User: The target is an SMI1/KNR4 family protein from Pseudomonadota, possibly just one domain of it, and the binder is a nanobody.

Target sequence: MTCYLFDQKSLPEGFQFPQSFLDVVGRDVLPDLQPWRFLCQSPKDADGWMLAVQRLYPTRKLVPFALWVGSDDVACFDGGGASDDPVVHYVHAYASAGWEDRGNVPNFGEWLKAATEQSASFKAQVDDQ

Starting design: QVQLVESGGGLVQAGGSLRLSCGASGTISYIHETGWYRQASGKQRELVASIFFTGKPNYADSVKGRFTISRDNAKNTVYLQMNSLKPEDTAVYYCKARMMTREVGYDYWGQGTQVTVSS

Modelled complex:
């Protein structure tokens, strides 16, 4: 219900969450995007992943916001620009340098569209088990 | 139970090309990542190329510009097109797939296919 968005001092300087993200995570009921889970639902998970990406990729200014459950794959806002609608990176944490980048989408809206399609495909294939 | 089967290996002259295939069969869940690894005699197995659920490929520096990974989801098959082959590409090539359930991923490996590049 209440979404944890990090203390400002933990965020890259000048970073602001895009309004499209705030609109989604501010709802009473979050969308079911299994296997993606928004990190803001758990302050412990959110802080843990922030520390992990900061330690592993300190020059990238990543702000993680969603985890593919059962993996080390996180979706992260690009915190290095002045954009109010930043690029979203797919990051495979703990990968060797140069192998962590799993692609990107232009903004949260496009990420949400992709995550919705991925969720539908995942549920259909996993339920065949 | 998932089986991965590699094919397309063989003997080729330096400068030649081969196309490896990795077909998945059995009780297949969501394929999160498929990759090609290789192991030369006396060396550790190394990642050569992978393709992620996003469709993004990644390559080892030693093969960039020469090898191309691609995916055919309808056939549950991943390909490695290997061009401009060098003797140092000689190895057993293994396919690995990571498949996801609701809460965990499982890694599956193929049996390997030999690629030999003669000078």
């Amino acid at each position: 219900m209440t979404c944890y968005l990090f203390d400002q001092k933990s965020l890259p300087e000048g970073f602001q969450f895009p309004q499209s993200f705030l609109d989604v995570v501010g709802r009473d009921v979050l969308p079911d995007l299994q296997p993606w889970r928004f990190l803001c639902q758990s302050p412990k998970d959110a802080d843990g992943w922030m520390l992990a990406v900061q330690r592993l990729y300190p020059t990238r200014k990543l702000v993680p916001f969603a985890l593919w459950v059962g993996s080390d794959d996180v979706a992260c806002f690009d915190g290095g620009g002045a954009s109010d609608d930043p690029v979203v990176h797919y990051v495979h944490a703990y990968a060797s340098a140069g192998w962590e980048d799993r692609g990107n989408v232009p903004n949260f809206g496009e990420w949400l569209k992709a995550a919705t399609e991925q969720s539908a495909s995942f549920k259909a294939q996993v339920d065949d088990q | 139970q998932v089986q991965l089967v590699e094919s397309g290996g063989g003997l080729v002259q330096a400068g030649g090309s081969l196309r490896l295939s990795c077909g998945a069969s059995g009780t297949i869940s969501y394929i999160h990542e498929t990759g090609w690894y290789r192991q030369a005699s006396g060396k550790q197995r190394e990642l050569v190329a992978s393709i992620f659920f996003t469709g993004k490929p990644n390559y080892a520096d030693s093969v960039k510009g020469r090898f191309t990974i691609s995916r055919d989801n309808a056939k549950n098959t991943v390909y490695l097109q290997m061009n401009s082959l060098k003797p140092e590409d000689t190895a057993v090539y293994y396919c690995k797939a990571r498949m996801m359930t609701r809460e965990v991923g499982y890694d599956y490996w193929g049996q390997g296919t030999q690629v030999t590049v003669s000078s």

How does this design sit on the target?

Expert: All structures and outcomes here come from computation, with nothing measured experimentally. Residues are numbered sequentially along each chain, without an antibody numbering scheme.

In the binder's CDR1, Tyr30 rests against the target's Trp68 and helix residues Ser121 and Phe122. His32 also touches Trp68 and hydrogen-bonds to target Asp73, while Glu33 forms a salt bridge with target Arg102.

In CDR2, Phe53 nestles among the target's Trp36, Trp68, Tyr90 and Gln118. Phe52, Thr54 and Lys56 gather around the strand carrying target Arg102, with Lys56 also pairing with target Asp101. The binder's Asn58 and framework residues Leu47 and Ala60 meet Trp99 in a target loop.

In CDR3, Met100 touches target Gly70. The binder has its own Arg102, which lies against target Val126 and forms a salt bridge with target Asp127.

User: What does S50N+K56H+N58M do in the first round?

Expert: The modelled interaction gets much stronger, and this becomes the parent sequence. Of these CDR2 positions, 50 makes no steady target contact as either Ser or Asn. His56 gives up the lysine's salt bridge and instead lies against the target's Asp101, Arg102 and Gly103. Met58 touches target Trp99 as Asn did, while binder Leu47 loses that contact.

A histidine ring may suit a spot beside an arginine better than a positively charged lysine does, but the three substitutions arrive together, so none can take the credit.

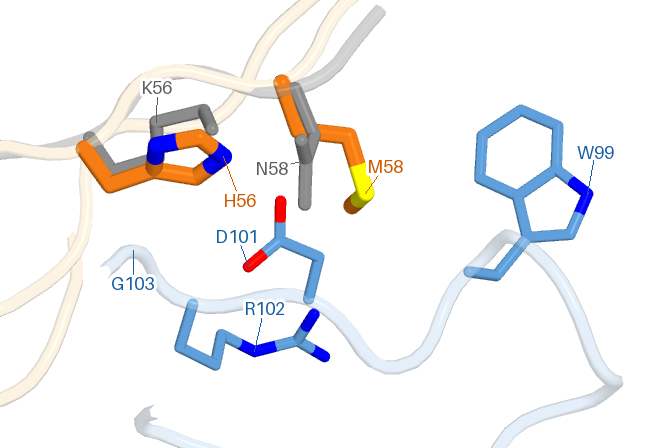
K56H and N58M near target Trp99, Asp101, Arg102 and Gly103, with old side chains in gray, new ones in orange and target residues in blue. These views use one predicted model apiece and draw its polar contacts as dashes; the text counts only contacts that most of the models share.

User: How does T54N+M58N compare with that parent?

Expert: It is expected to hurt, so the parent stays. Binder Asn54 keeps the threonine's hydrogen bond to the backbone of target Arg102 but no longer leans on Tyr90, perhaps because it lacks a methyl group. Asn58 still touches target Trp99 and adds a hydrogen bond to the Asp101 backbone. Binder Leu47 returns to Trp99, while His56 loses Asp101. The gains apparently fail to cover the losses.

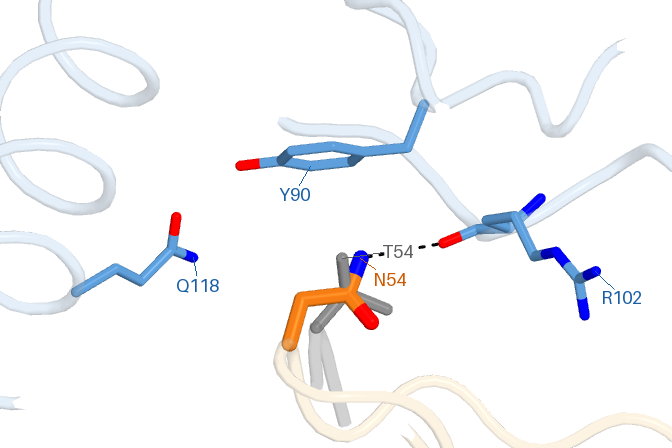
T54N beside target Tyr90, Arg102 and Gln118.

User: What about S29A+F52L?

Expert: The modelled interaction gets much weaker, and the pair is dropped. Position 29 in CDR1 only grazes the target's Gln125 and Gln129, before and after. Leu52 touches target Arg102 as Phe did, but has no flat aromatic face to offer the arginine. Binder Thr54 loses its backbone hydrogen bond and His56 loses target Asp101, although Glu33 pairs with target Arg102 and Leu47 meets Trp99. The branched leucine may unsettle CDR2, but S29A cannot be ruled out.

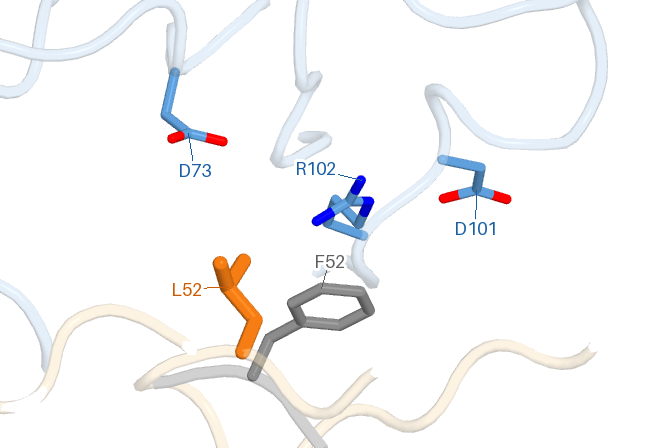
F52L with target Asp73, Asp101 and Arg102.

User: And T54N by itself?

Expert: This substitution is expected to hurt, leaving the parent unchanged. Again the hydrogen bond to the target's Arg102 backbone survives, while the contact with Tyr90 goes and binder His56 parts from Asp101. With the rest of CDR2 as it stands, threonine seems the better fit, possibly because it offers both a polar group and a small nonpolar surface.

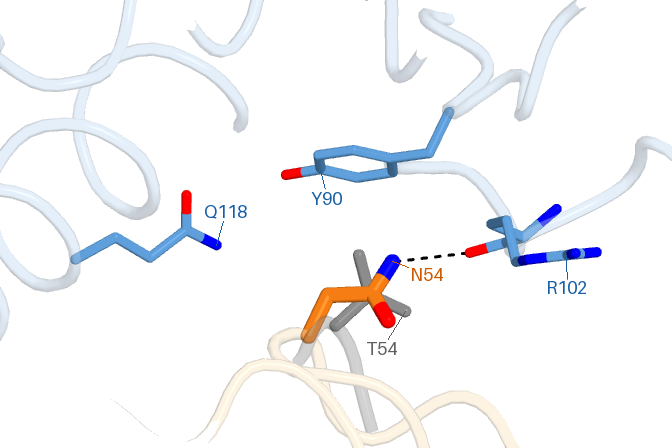
T54N with target Tyr90, Arg102 and Gln118 nearby.

User: What happens with S29G+M58N?

Expert: The modelled interaction gets weaker, so neither substitution is kept. Binder Gly29 still brushes target Gln125 but no longer Gln129. Asn58 touches target Trp99 as Met did, this time without a hydrogen bond to Asp101. Glycine could loosen CDR1, but such small contact changes do not settle the cause.

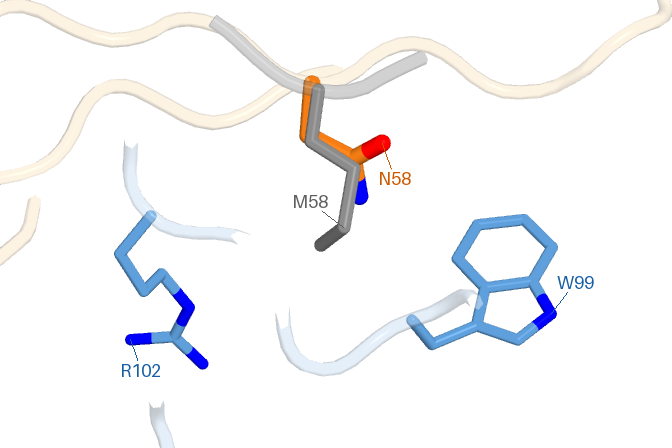
M58N near target Trp99 and Arg102.

User: How does F52G+T54I fare?

Expert: It is expected to hurt a great deal, and the parent stands. With no side chain, binder Gly52 loses its hold on target Arg102. Ile54 touches the target's Tyr90 and Gly103, but it has no hydroxyl, and the hydrogen bond to the Arg102 backbone disappears. Binder His56 also loses Asp101. New contacts from the binder's Glu33 and Met58 to target Arg102, and from Leu47 to Trp99, seem not to compensate. Either substitution could be responsible.

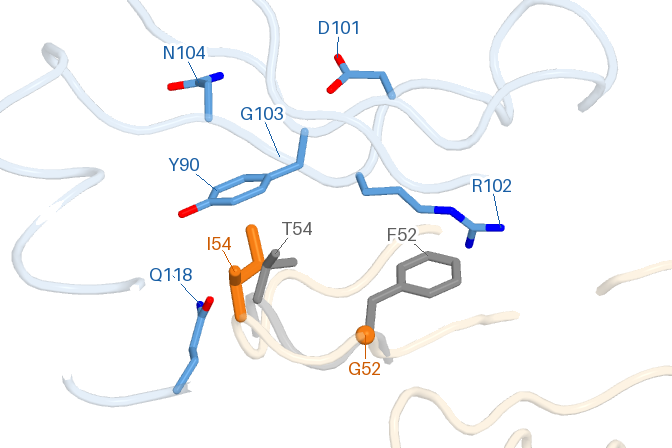
F52G and T54I among target Tyr90, Asp101, Arg102 and Gly103.

User: And F52A+T54N?

Expert: The modelled interaction gets stronger, making this the new parent sequence. Small as it is, binder Ala52 still touches target Arg102, and Asn54 keeps the hydrogen bond to that residue's backbone while giving up Tyr90. Binder Glu33 forms a salt bridge with target Arg102, though it also sits near the like-charged Asp73. Leu47 regains target Trp99, and His56 loses Asp101.

Since T54N alone is unfavorable, F52A makes the difference in this setting. Alanine may free up room around the arginine while preserving a contact that glycine cannot make. The Glu33 salt bridge is not a sufficient explanation, because it also appears in the Leu52 and Gly52 variants.

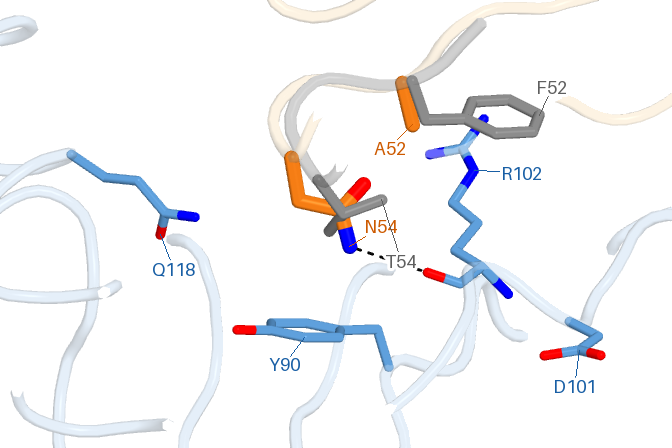
F52A and T54N beside target Tyr90, Asp101, Arg102 and Gln118.

User: From this parent, what does F53R+Y59F do?

Expert: It is expected to hurt badly and is not carried forward. In the parent, binder Phe53 contacts the target's Trp36, Trp68, Asp73, Tyr90 and Gln118, whereas Tyr59, also in CDR2, only skims Trp99. The variant has no reliable predicted placement, so its contacts are unknown. Putting a charged side chain into a largely aromatic pocket is the likelier problem, although the substitutions are not separated.

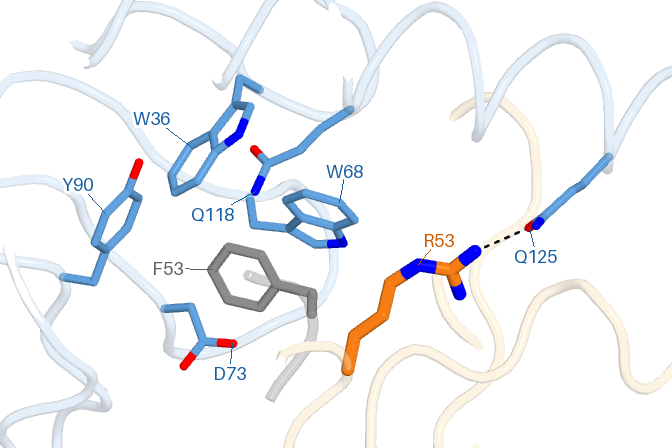
F53R among target Trp36, Trp68, Asp73, Tyr90 and Gln118.

User: What is the effect of Y30L?

Expert: The modelled interaction gets much weaker, so Tyr30 stays. Leucine at this CDR1 position still reaches the target's Trp68 and Phe122, and trades Ser121 for Gln125. The contacts look similar, yet the penalty is large, which suggests that a broad, flat ring fits between these target aromatics in a way a branched side chain cannot.

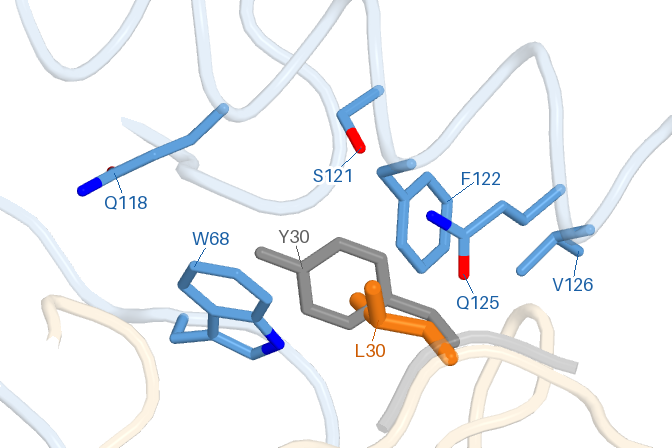
Y30L against target Trp68, Ser121, Phe122 and Gln125.

User: What about Y30L+F53V?

Expert: Together they are expected to hurt severely, and the parent is retained. The binder loses both the Tyr30 and Phe53 rings that flank target Trp68, and the prediction no longer settles on a trustworthy arrangement. Valine is probably too small for the Phe53 pocket, but Y30L is already costly alone, so the valine's share is uncertain.

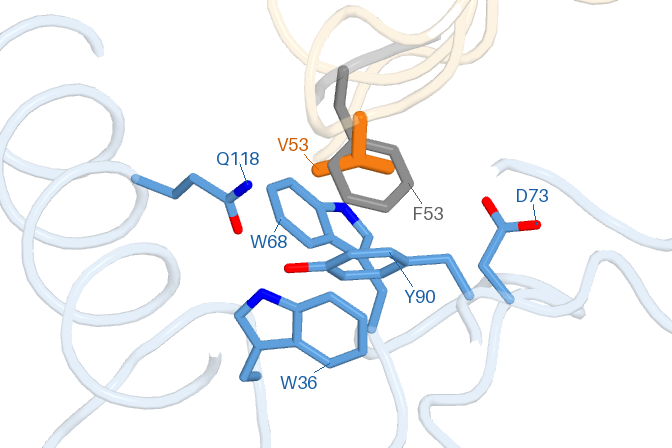
F53V with target Trp36, Trp68, Asp73, Tyr90 and Gln118.

User: How does T27L+F53L+G105N come out?

Expert: The modelled interaction gets far weaker, and all three are discarded. In the parent, Thr27 in CDR1 barely reaches target Gln129, and Gly105 in CDR3 barely reaches target Gly70. Phe53 is the only one with extensive contacts. The variant cannot be placed with confidence, which hints that the pocket needs more than a hydrophobic side chain, though the other two substitutions might also alter loop shape.

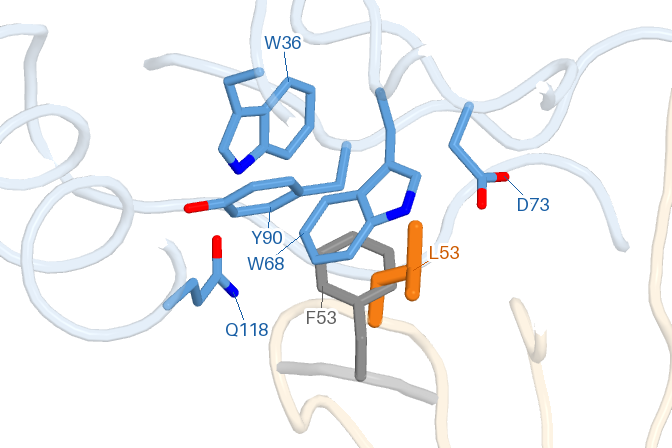
F53L amid target Trp36, Trp68, Asp73, Tyr90 and Gln118.

User: What does E103Y change?

Expert: The modelled interaction is about the same, and the parent keeps Glu103. This CDR3 position only brushes target Gly70 with either side chain. Swapping a negative charge for an aromatic ring probably matters little because there is so little target within reach.

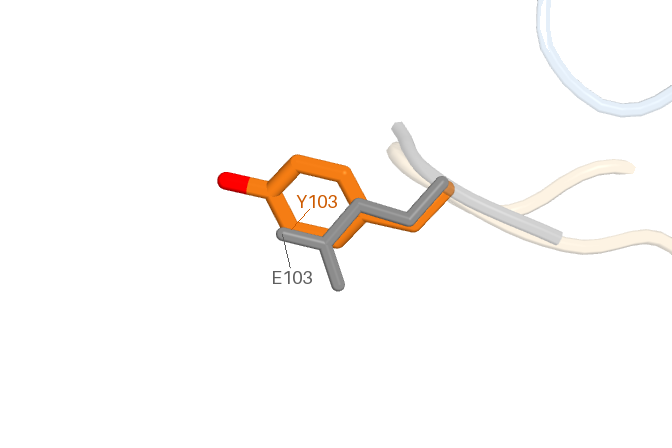
E103Y, with no target residue close enough to be drawn.

User: And H32V+E33Y+R102V?

Expert: That combination is expected to hurt greatly, so it is set aside. It removes three polar links found in the parent: binder His32 to target Asp73, binder Glu33 to target Arg102, and binder Arg102 to target Asp127. His32 and the binder's arginine also normally rest on target Trp68 and Val126, respectively. No dependable pose emerges. Valine and tyrosine cannot replace the charge pairs, but which loss matters most is unresolved.

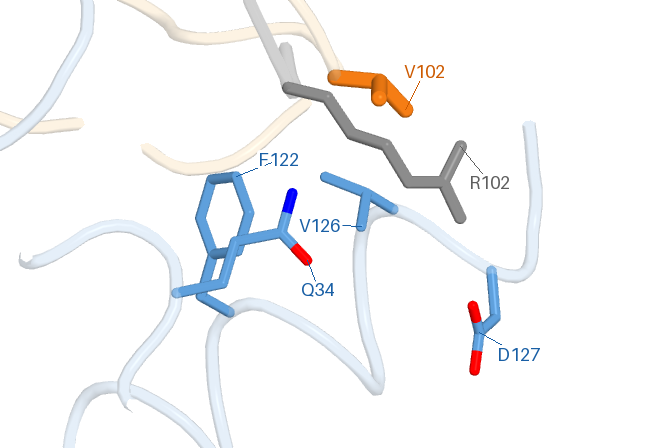
The binder's R102V near target Gln34, Phe122, Val126 and Asp127.

User: How about I28V?

Expert: It is expected to make little difference, and the parent keeps Ile28. The backbone of this CDR1 residue hydrogen-bonds to target Gln129, whereas Val28 makes no lasting contact. Meanwhile, binder Tyr30 picks up target Gln125. The changes may offset each other, or the bond at the target's very end may be worth little.

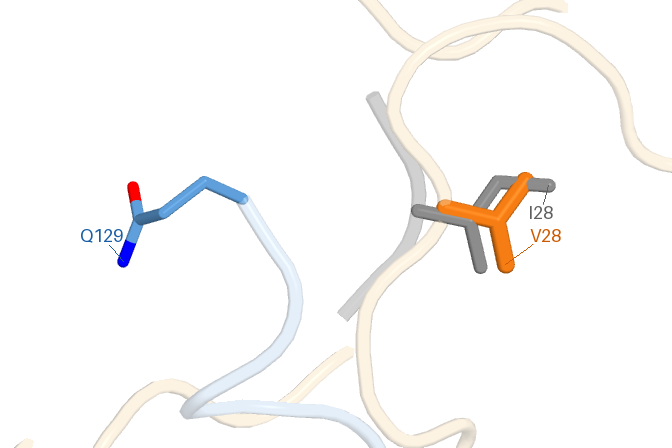
I28V beside target Gln129.

User: What does M58N do on this parent?

Expert: The modelled interaction gets stronger, and the substitution is kept. Binder Asn58 preserves the contact with target Trp99, and its amide adds a hydrogen bond to the Asp101 backbone that methionine cannot supply.

That bond plausibly explains the gain, but context matters. Both earlier variants with M58N come out weaker: one forms the bond but carries T54N alongside Phe52, and the other carries S29G and lacks the bond.

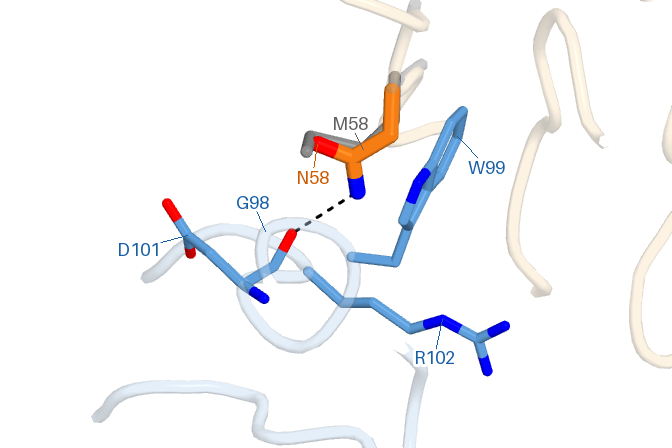
M58N with target Gly98, Trp99, Asp101 and Arg102.

User: Which design is best overall?

Expert: It is the parent sequence from that round: QVQLVESGGGLVQAGGSLRLSCGASGTISYIHETGWYRQASGKQRELVANIAFNGHPNYADSVKGRFTISRDNAKNTVYLQMNSLKPEDTAVYYCKARMMTREVGYDYWGQGTQVTVSS

Its modelled interaction is much stronger than the starting design's, and its interface is predicted with confidence. It carries S50N+F52A+T54N+K56H, all in CDR2, with position 58 back at its original Asn. Binder Asn50 now also touches target Trp99.

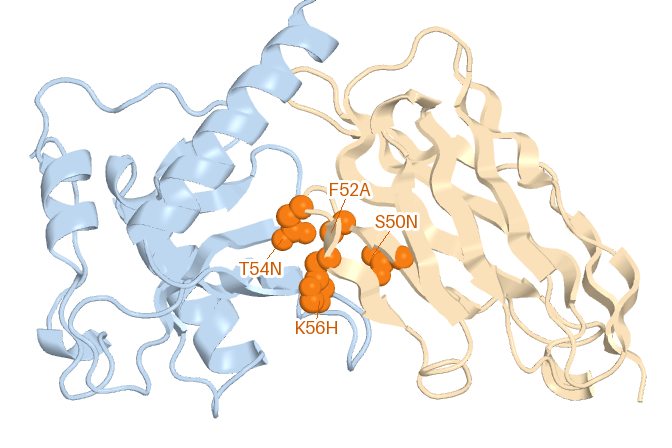
The whole final complex, with the target in pale blue, the binder in pale orange and the side chains that differ from the start as orange spheres.

User: So what does this target want from a binder?

Expert: The predictions favor aromatic rings at binder positions 30 and 53, around target Trp68. The evidence is direct for Tyr30 and comes only from combined substitutions for Phe53. They also favor keeping the binder's His32, Glu33 and Arg102 as a group, opposite the target's Asp73, Arg102 and Asp127.

Along the target's Trp99 to Gly103 stretch, they favor a small Ala52 paired with Asn54, hydrogen bonds to the target backbone from positions 54 and 58, and Asn50 and His56, whose separate contributions are unknown. The peripheral positions 28 and 103 tolerate the substitutions tried, without gain.

They disfavor leucine at 30, Asn54 alongside Phe52, and the combinations that put Leu or Gly at 52, replace Phe53 with an aliphatic or charged residue, or strip away the polar links.